Nanobody design against Replication factor A protein 3 from Gigasporaceae

Target sequence: MSSENPRSPRINSALRAKYRGETVRLIGKVLEASSKTAKLEASDKGQVQVVLKPGLDEPLNPESYIEVIGRVNDDLSIKEYNHLAIRDPFDLEAYDLAVQLWQRYPNIF

Starting nanobody (both chains are numbered sequentially): QVQLVESGGGLVQPGRSLRLSCAASGYTISDSIAAWYRQAPGKQRELVASISSKGNSIYADSVKGRFTISRDNGKNTVYLQMNSLKPEDTAVYYCNVNFGQYWGQGTQVTVSS

Here is the predicted structure of the unmutated complex.
């Protein structure tokens, strides 16, 4: 079950530059992962490097979908604070349309 | 097991109104964002309206002032009231819950003389 957090904007890969140093939410498909990092395909098809928090209890499976909550680093990687697994098929293209519209109406959540 | 079922589409004349309904089963929508998307022939799918779990709504510019999204959590249902319909509103309308995760089958709206 997803939750809403009005202080963490939902972004795609292109929006990371706007949010350097801020905490964001980003959904993507796991392309590859290790114990320390993951590479995601975001909703606009850009690749995003994620620095995973230590002590991950569940392995990240390639081709699965996750929502990452984390801080955007200066190099545009995201330092993970937390992530949520998305178990059912997920339509990233539809999500990106929502991200684009939501950017025009901040603080709606 | 999750199902979203849209209803209320049809053929109407310009200037008339329709109300779309999206009834959910197998999933409780009260904590989720709900939305309506549409896709016309030969066009890209577009987000028409979304409504947060707190009831805050946003609209595409093309429908603002004419369409209203709402939800009835007691009936586990999302609505789209479409007023002052135009031929440009002709499309298949899709209900969506939880940011693109759960989809209905679509309902056709045709606005034509």
């Amino acid at each position: 079950m997803s939750s809403e957090n009005p202080r963490s904007p939902r972004i795609n890969s292109a929006l990371r530059a706007k949010y350097r140093g801020e905490t964001v939410r980003l959904i993507g498909k796991v392309l590859e992962a290790s114990s320390k990092t993951a590479k995601l395909e975001a909703s606009d098809k850009g690749q995003v490097q994620v620095v995973l928090k230590p002590g991950l209890d569940e392995p990240l499976n390639p081709e699965s979908y996750i929502e990452v909550i984390g801080r955007v680093n200066d190099d545009l990687s995201i330092k993970e604070y937390n992530h949520l697994a998305i178990r059912d098929p997920f339509d990233l293209e539809a999500y990106d349309l929502a991200v684009q519209l939501w950017q025009r109406y901040p603080n709606i959540f | 097991q999750v199902q979203l079922v849209e209803s209320g589409g049809g053929l109407v004349q310009p200037g008339r109104s329709l109300r779309l309904s999206c009834a959910a089963s197998g999933y409780t929508i009260s904590d989720s964002i709900a939305a309506w998307y549409r896709q016309a022939p030969g066009k890209q799918r577009e987000l028409v309206a979304s409504i947060s779990s707190k009831g805050n709504s946003i609209y595409a510019d093309s429908v603002k002032g004419r369409f209203t999204i709402s939800r009835d959590n007691g009936k586990n249902t999302v609505y789209l009231q479409m007023n002052s319909l135009k031929p440009e509103d002709t499309a298949v309308y899709y209900c969506n819950v939880n940011f693109g995760q759960y989809w209905g089958q679509g309902t056709q709206v045709t606005v034509s003389s």

All structures and binding effects described here were computed, and none was measured.

Trial 1. The edit I33W, in the binder's CDR1, was predicted to be neutral and was not kept. Ile33 had rested against the target's Trp102 and Phe109, whereas the larger tryptophan kept Trp102 but exchanged Phe109 for Ala98. Elsewhere, binder Ile58, Lys64 and Phe99 lost contact with target Trp102, Tyr105 and Phe90, respectively. The extra bulk seemed to rearrange the interface without improving it.

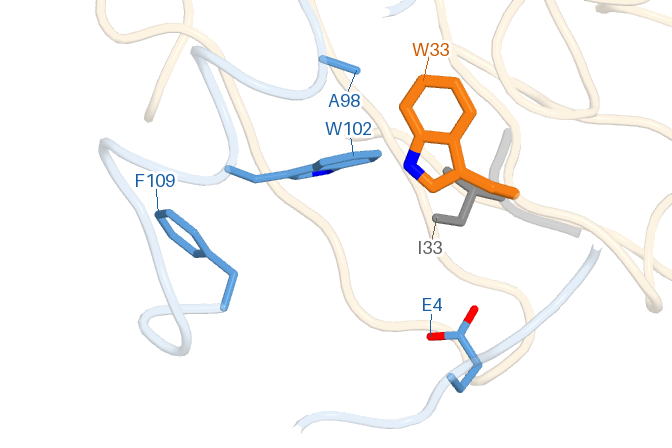
I33W with target Glu4, Ala98, Trp102 and Phe109, showing the old side chain in gray, the new one in orange and target residues in blue. In every panel, a dashed line is a polar contact in that particular model; the description keeps to bonds found in a majority of the models.

Trial 2. I33L left predicted affinity about the same, so the starting design remained the current lead. Leucine preserved the contacts with target Trp102 and Phe109 and also reached Glu4, hydrogen bonding to it through the binder backbone. Binder Phe99 picked up Glu4 too but lost Phe90, which may have offset any gain.

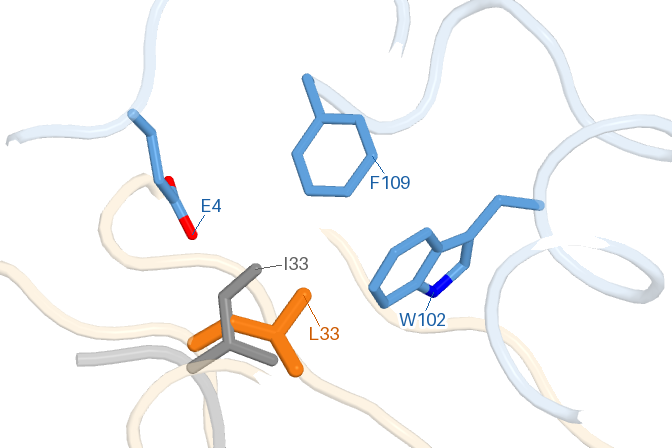
I33L with target Glu4, Trp102 and Phe109.

Trial 3. With N56L in CDR2 and Q101E in CDR3, computed binding went down sharply and no reliable complex was modelled. Asn56 had touched target Ile108 and hydrogen bonded to its backbone, a bond that a leucine side chain cannot make. Gln101 had lain against target Phe90, and glutamate there would bring negative charge near Asp88. Either edit could have been responsible, and both were dropped.

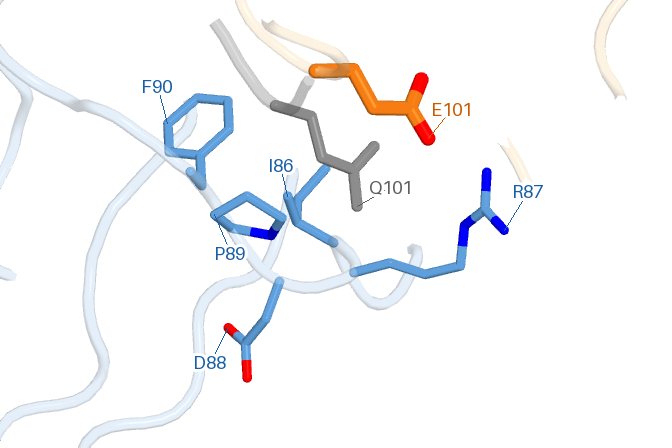
Q101E with target Ile86, Arg87, Asp88, Pro89 and Phe90.

Trial 4. S32D in CDR1 and S57T in CDR2 were together predicted to be strongly deleterious and were discarded. The variant could not be placed on the target with confidence. Neither serine had made a consistent contact with the target, so the contacts did not explain the loss.

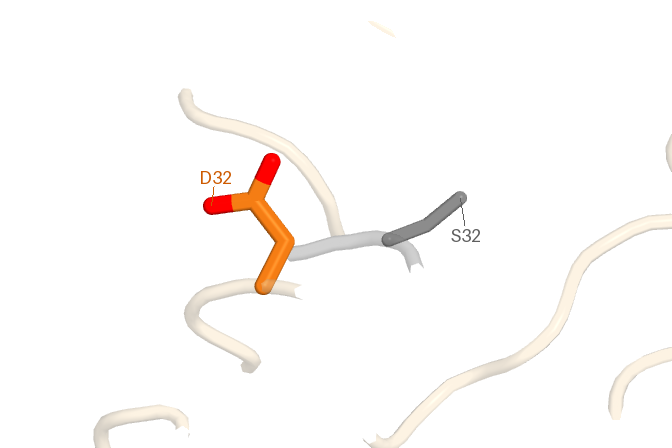
S32D, with no target residue near enough to be drawn.

Trial 5. Predicted affinity rose with K54G and S57T, both in CDR2, and this variant became the current lead. Lys54 had only grazed target Glu4, and glycine made no lasting contact, while Thr57 brushed Phe109. Binder Ile58 gained Phe109, although Asn56 lost its hydrogen bond to the Ile108 backbone. The loop may have settled differently against the target's C-terminus, but neither edit could be credited alone. Because S57T was accommodated here, S32D became the likelier cause of the loss in trial 4.

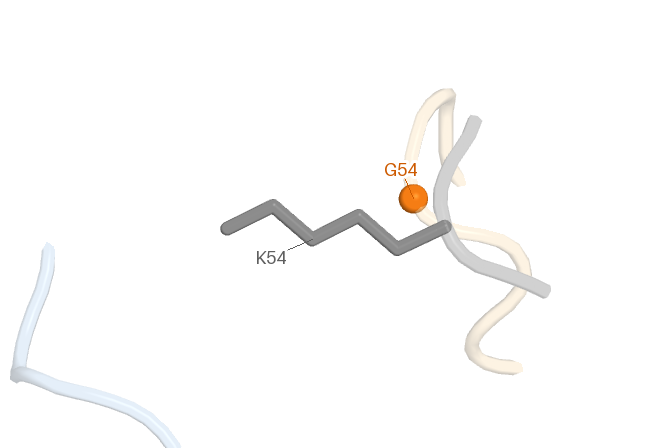
K54G, with no target residue close enough to be shown.

Trial 6. I33V was predicted to stabilize the complex and was carried forward. Valine touched target Trp102 and Phe109 just as isoleucine had, so the contacts alone did not account for the gain. Since leucine and tryptophan had brought no benefit, a compact hydrophobic side chain may simply have fitted best beside these two rings.

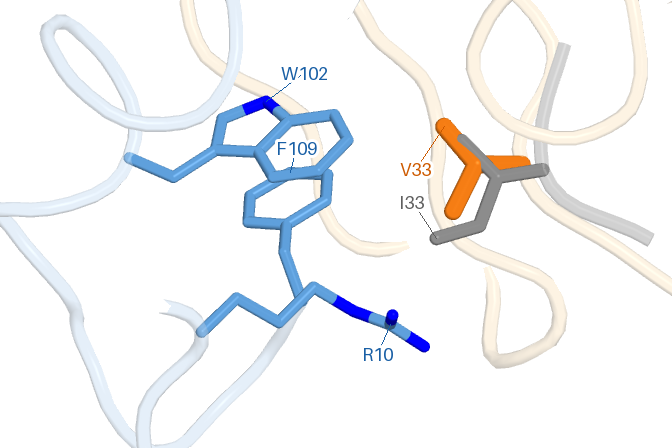
I33V with target Arg10, Trp102 and Phe109.

Trial 7. Computed binding went down with S52H in CDR2, and serine was retained. Histidine added target Trp102 to the serine's contact with Phe109. Binder Val33 and Ser50, however, both lost Phe109, and Ile58 traded Arg104 for Ile108. A new hydrogen bond from binder Tyr102 to target Asp88 did not compensate. The imidazole ring probably crowded its neighbors away from Phe109.

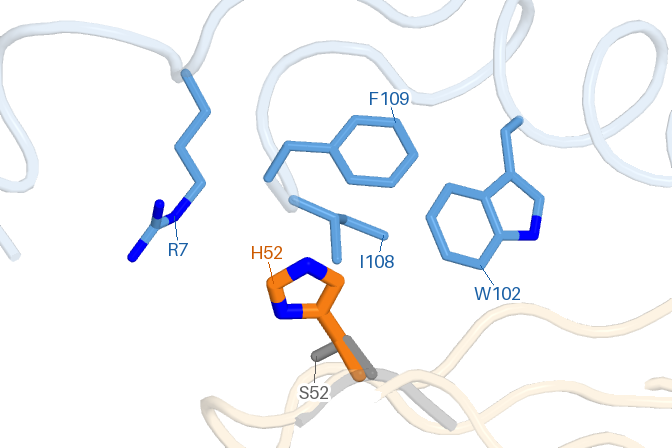
S52H with target Arg7, Trp102, Ile108 and Phe109.

Trial 8. S53T, also in CDR2, was predicted to be tolerated, with no clear gain, and the current lead stood. Ser53 had made only a glancing contact with target Arg7, whereas threonine formed a hydrogen bond to it. A bond to a flexible, probably exposed arginine competes with water, which could explain why it added so little.

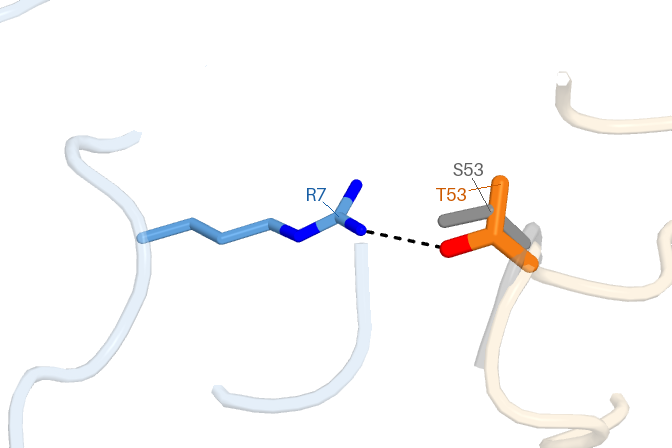
S53T with target Arg7.

Trial 9. Q101D was predicted to be severely damaging, gave no dependable binding geometry and was rejected. In the current lead, binder Gln101 lay against target Phe90 and hydrogen bonded to the Arg87 backbone. Aspartate is shorter, lacks the amide hydrogen bond donor and would add negative charge near target Asp88 and Asp91. With the glutamate of trial 3, this suggested that an acid suited the site poorly.

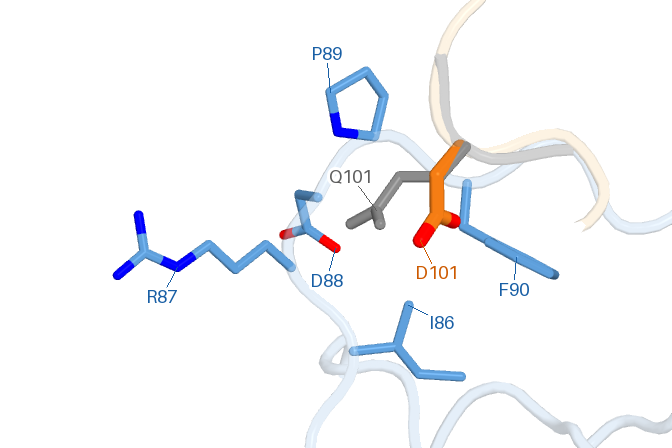
Q101D, laid onto the earlier design's pose, with target Ile86, Arg87, Asp88, Pro89 and Phe90.

Trial 10. Predicted affinity fell steeply when I58Y in CDR2 was combined with F99L in CDR3, and the pair was not adopted. No trustworthy complex emerged. Ile58 had nestled among target Leu101, Trp102, Arg104, Tyr105 and Phe109, while Phe99 had sat against Arg10, Phe90, Tyr95 and Trp102. Two closely packed sites had changed at once, and this trial alone could not separate their effects.

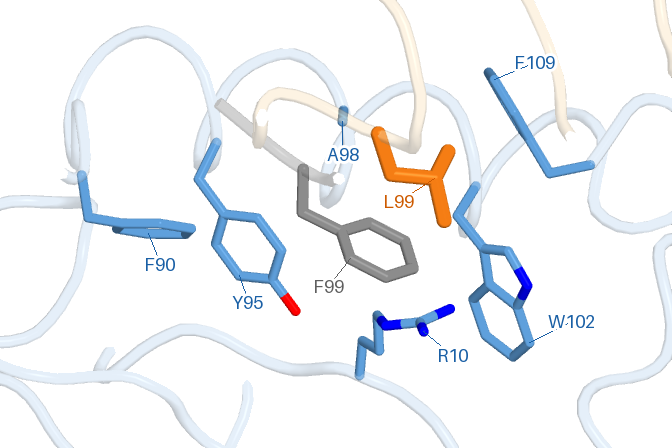
F99L with target Arg10, Phe90, Tyr95, Ala98, Trp102 and Phe109.

Trial 11. The CDR2 edit Y59W was predicted to be neutral and was not taken up. Position 59 hydrogen bonded to target Arg104 through its backbone both before and after, which probably made the choice of ring unimportant. Binder Ser50 lost its packing against target Trp102, but Lys64 also moved away from the like-charged Arg104, and these changes may have balanced.

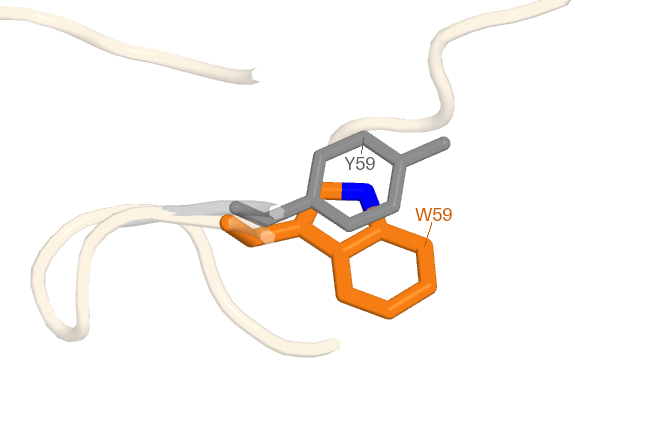
Y59W, with no target residue within drawing range.

Trial 12. G100V in CDR3 was predicted to destabilize the complex greatly, so glycine stayed. Gly100 had formed a backbone-to-backbone hydrogen bond with target Asp91. Valine lost that bond and pressed against Ala94 and Tyr95 instead, while binder Leu47 lost target Leu97. A side chain here probably held the loop off the target helix, at a cost that the new hydrophobic contacts could not repay.

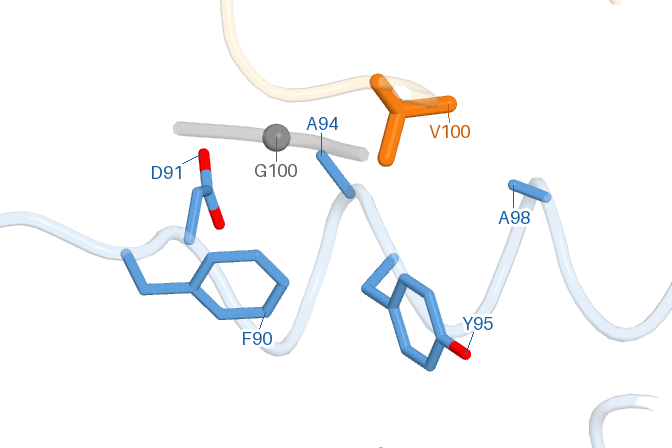
G100V with target Phe90, Asp91, Ala94, Tyr95 and Ala98.

Trial 13. The CDR3 edits N98L and F99S were predicted to be highly deleterious and were set aside, as the binder found no convincing placement. Asn98 had merely skimmed target Phe90, but Phe99 had occupied the pocket lined by Arg10, Phe90, Tyr95 and Trp102. A small polar serine would leave that largely aromatic pocket unfilled. This was a plausible cause, although N98L might have contributed.

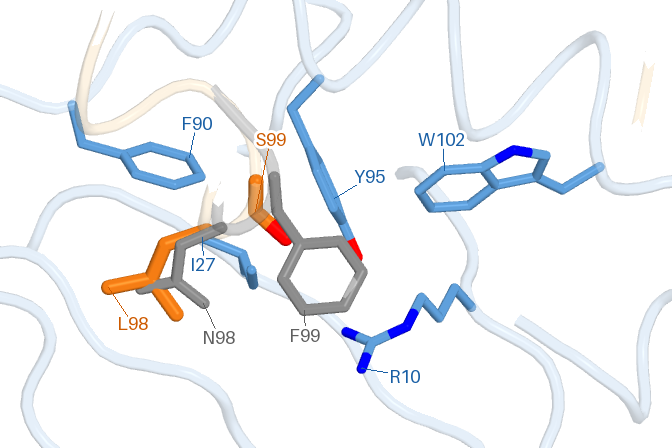
F99S and N98L, laid onto the earlier design's pose, with target Arg10, Ile27, Phe90, Tyr95 and Trp102.

Trial 14. Computed binding went up with F99L alone, which joined the current lead. Leucine touched the same target residues as phenylalanine: Arg10, Phe90, Tyr95 and Trp102. The pocket apparently needed a hydrophobic occupant but not an aromatic one, and the smaller side chain may have fitted with less strain. This result also pointed to I58Y as the harmful edit in trial 10, perhaps because tyrosine was too large for that site.

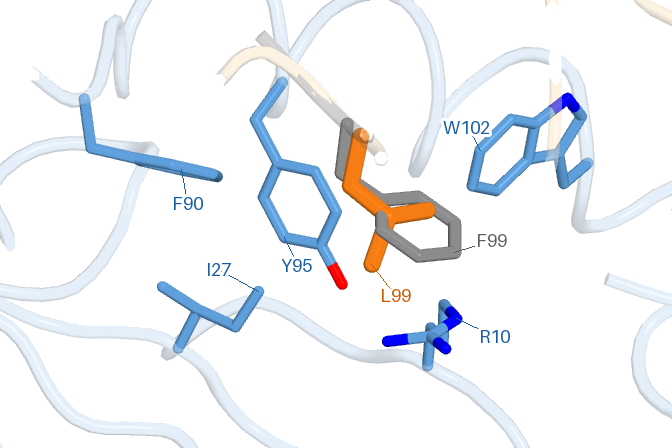
F99L with target Arg10, Ile27, Phe90, Tyr95 and Trp102.

Trial 15. S53Y caused a large fall in predicted affinity, left the binding mode uncertain and was not kept. In the current lead, binder Ser53 now hydrogen bonded to target Arg7. Threonine had been tolerated here, so the likely problem was the size of tyrosine, whose ring would carry the hydroxyl far from its former position.

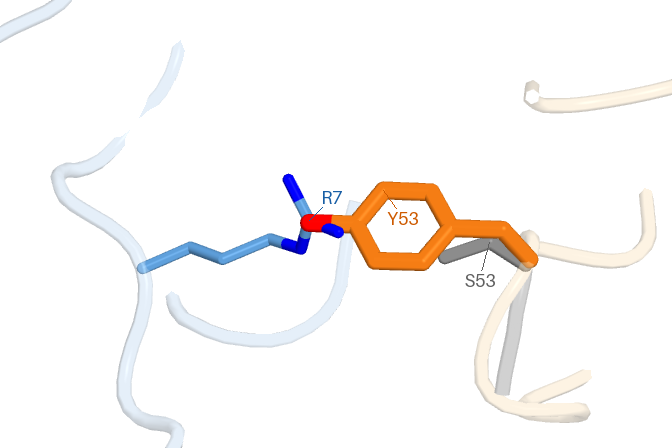
S53Y, laid onto the earlier design's pose, with target Arg7.

Trial 16. V33K and L99R together were predicted to be very damaging and were rejected, with no credible complex modelled. Val33 had touched target Trp102 and Phe109, and Leu99 had filled the neighboring pocket at Phe90, Tyr95 and Trp102. Both edits put positive charge into hydrophobic sites, and Arg99 would also face target Arg10. Burial of charge was a likely cause, though neither edit was isolated.

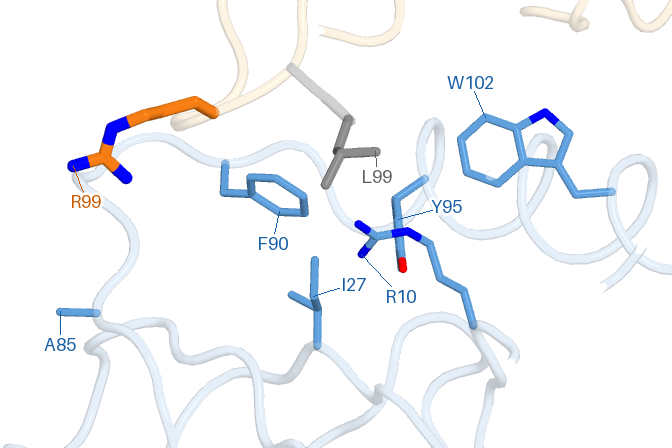
L99R, laid onto the earlier design's pose, with target Arg10, Ile27, Ala85, Phe90, Tyr95 and Trp102.

Trial 17. The CDR2 pair I58V and Y59F was predicted to destabilize the complex, and the current lead was unchanged. Val58 kept target Leu101, Trp102 and Tyr105 and gained Ile108, but lost Arg104 and Phe109. The backbone hydrogen bond from position 59 shifted from target Arg104 to Tyr105, and binder Lys64 drew away from Arg104. Valine may have underfilled the site, since position 59 had tolerated another ring, but the two effects were not separated.

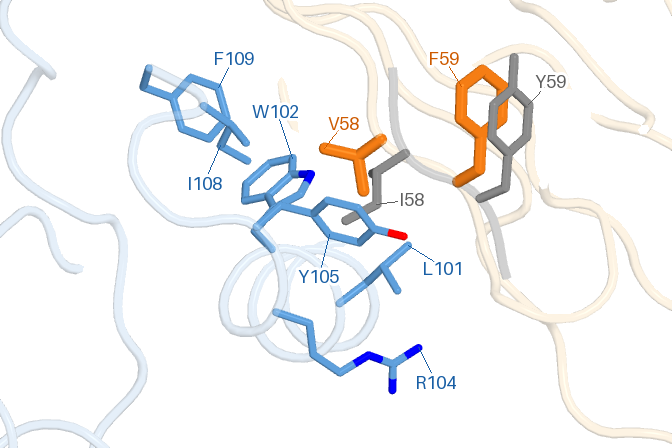
I58V and Y59F with target Leu101, Trp102, Arg104, Tyr105, Ile108 and Phe109.

Trial 18. S52G was predicted to be deleterious and was dropped. Binder Ser52 had lain against target Phe109, which glycine scarcely reached, and glycine may also have loosened the loop. As histidine had lowered predicted affinity too, the space seemed to suit a side chain of about serine's size.

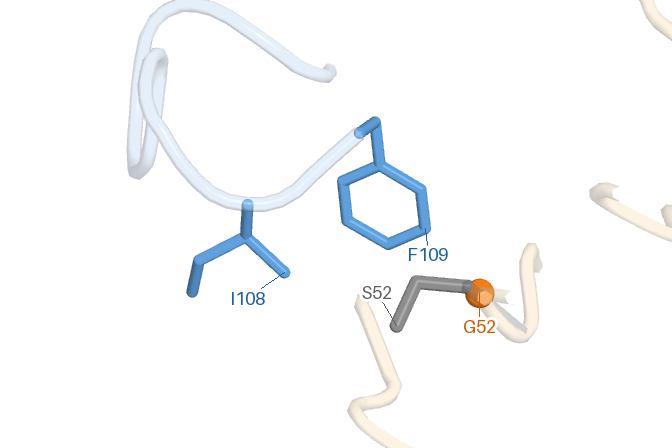
S52G with target Ile108 and Phe109.

Trial 19. Computed binding went down markedly with S50T in CDR2 and L99F in CDR3, and neither was kept. Ser50 had hydrogen bonded to target Trp102 and touched both it and Phe109, whereas threonine retained only Phe109. Binder Val33 also lost Trp102, and Ile58 lost Arg104. Phe99 made the same contacts as leucine but undid the edit of trial 14. That reversal probably explained part of the loss, with the disturbance around Trp102 suggesting a further cost from S50T.

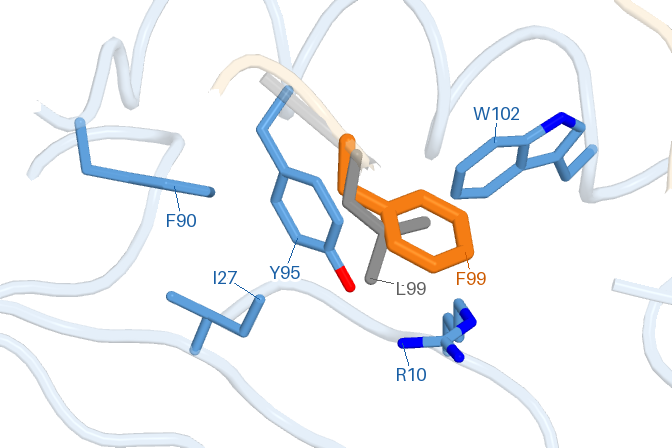
L99F with target Arg10, Ile27, Phe90, Tyr95 and Trp102.

The best design overall came from trial 14 and carried I33V, K54G, S57T and F99L. Its complex was modelled with confidence, and its predicted affinity was far higher than that of the starting nanobody.

Final sequence: QVQLVESGGGLVQPGRSLRLSCAASGYTISDSVAAWYRQAPGKQRELVASISSGGNTIYADSVKGRFTISRDNGKNTVYLQMNSLKPEDTAVYYCNVNLGQYWGQGTQVTVSS

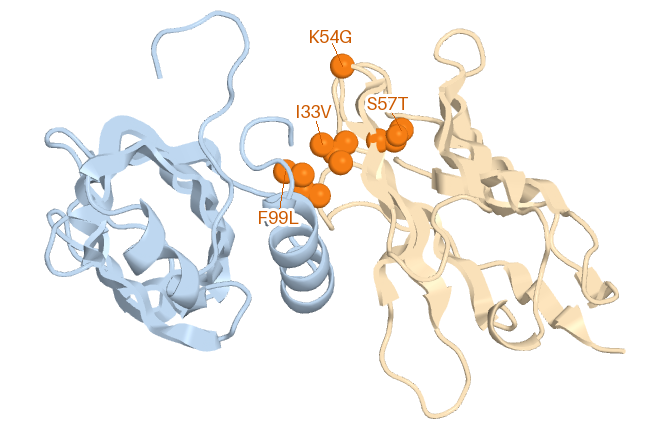
The whole final complex, with the target in pale blue, the binder in pale orange and the side chains that differ from the start as orange spheres.

The predictions favored close, moderately sized hydrophobic side chains around the target's Trp102. On the binder, that meant valine at 33 against Trp102 and Phe109, isoleucine at 58 between Leu101 and Tyr105, and leucine at 99 in the pocket formed with Arg10, Phe90 and Tyr95. They also favored small residues alongside: Ser50 to hydrogen bond with Trp102, Ser52 against Phe109, serine or threonine at 53 near Arg7, and Gly100 to let the backbone pair with Asp91. Neutral Gln101 suited Phe90 and the Arg87 backbone, while Gly54 and Thr57 were supported only as a pair.

The binder's framework carried the rest of the modelled interface and was never varied. Tyr37, Leu47 and Trp103 covered the helical face at target Ala94, Leu97, Ala98 and Leu101. Arg45 formed salt bridges with target Asp91 and Glu93, and Asp61 formed one with Arg104.

The predictions argued against bulky residues at binder positions 52 and 53, glycine at 52, valine at 100 and an acid at 101. Less certainly, because the edits came in pairs, they disfavored aspartate at 32, threonine at 50, resizing Ile58, and charged or polar residues at 33 and 99. Extra contacts alone did not raise predicted affinity, and both beneficial single edits made a hydrophobic side chain smaller while keeping its partners on the target.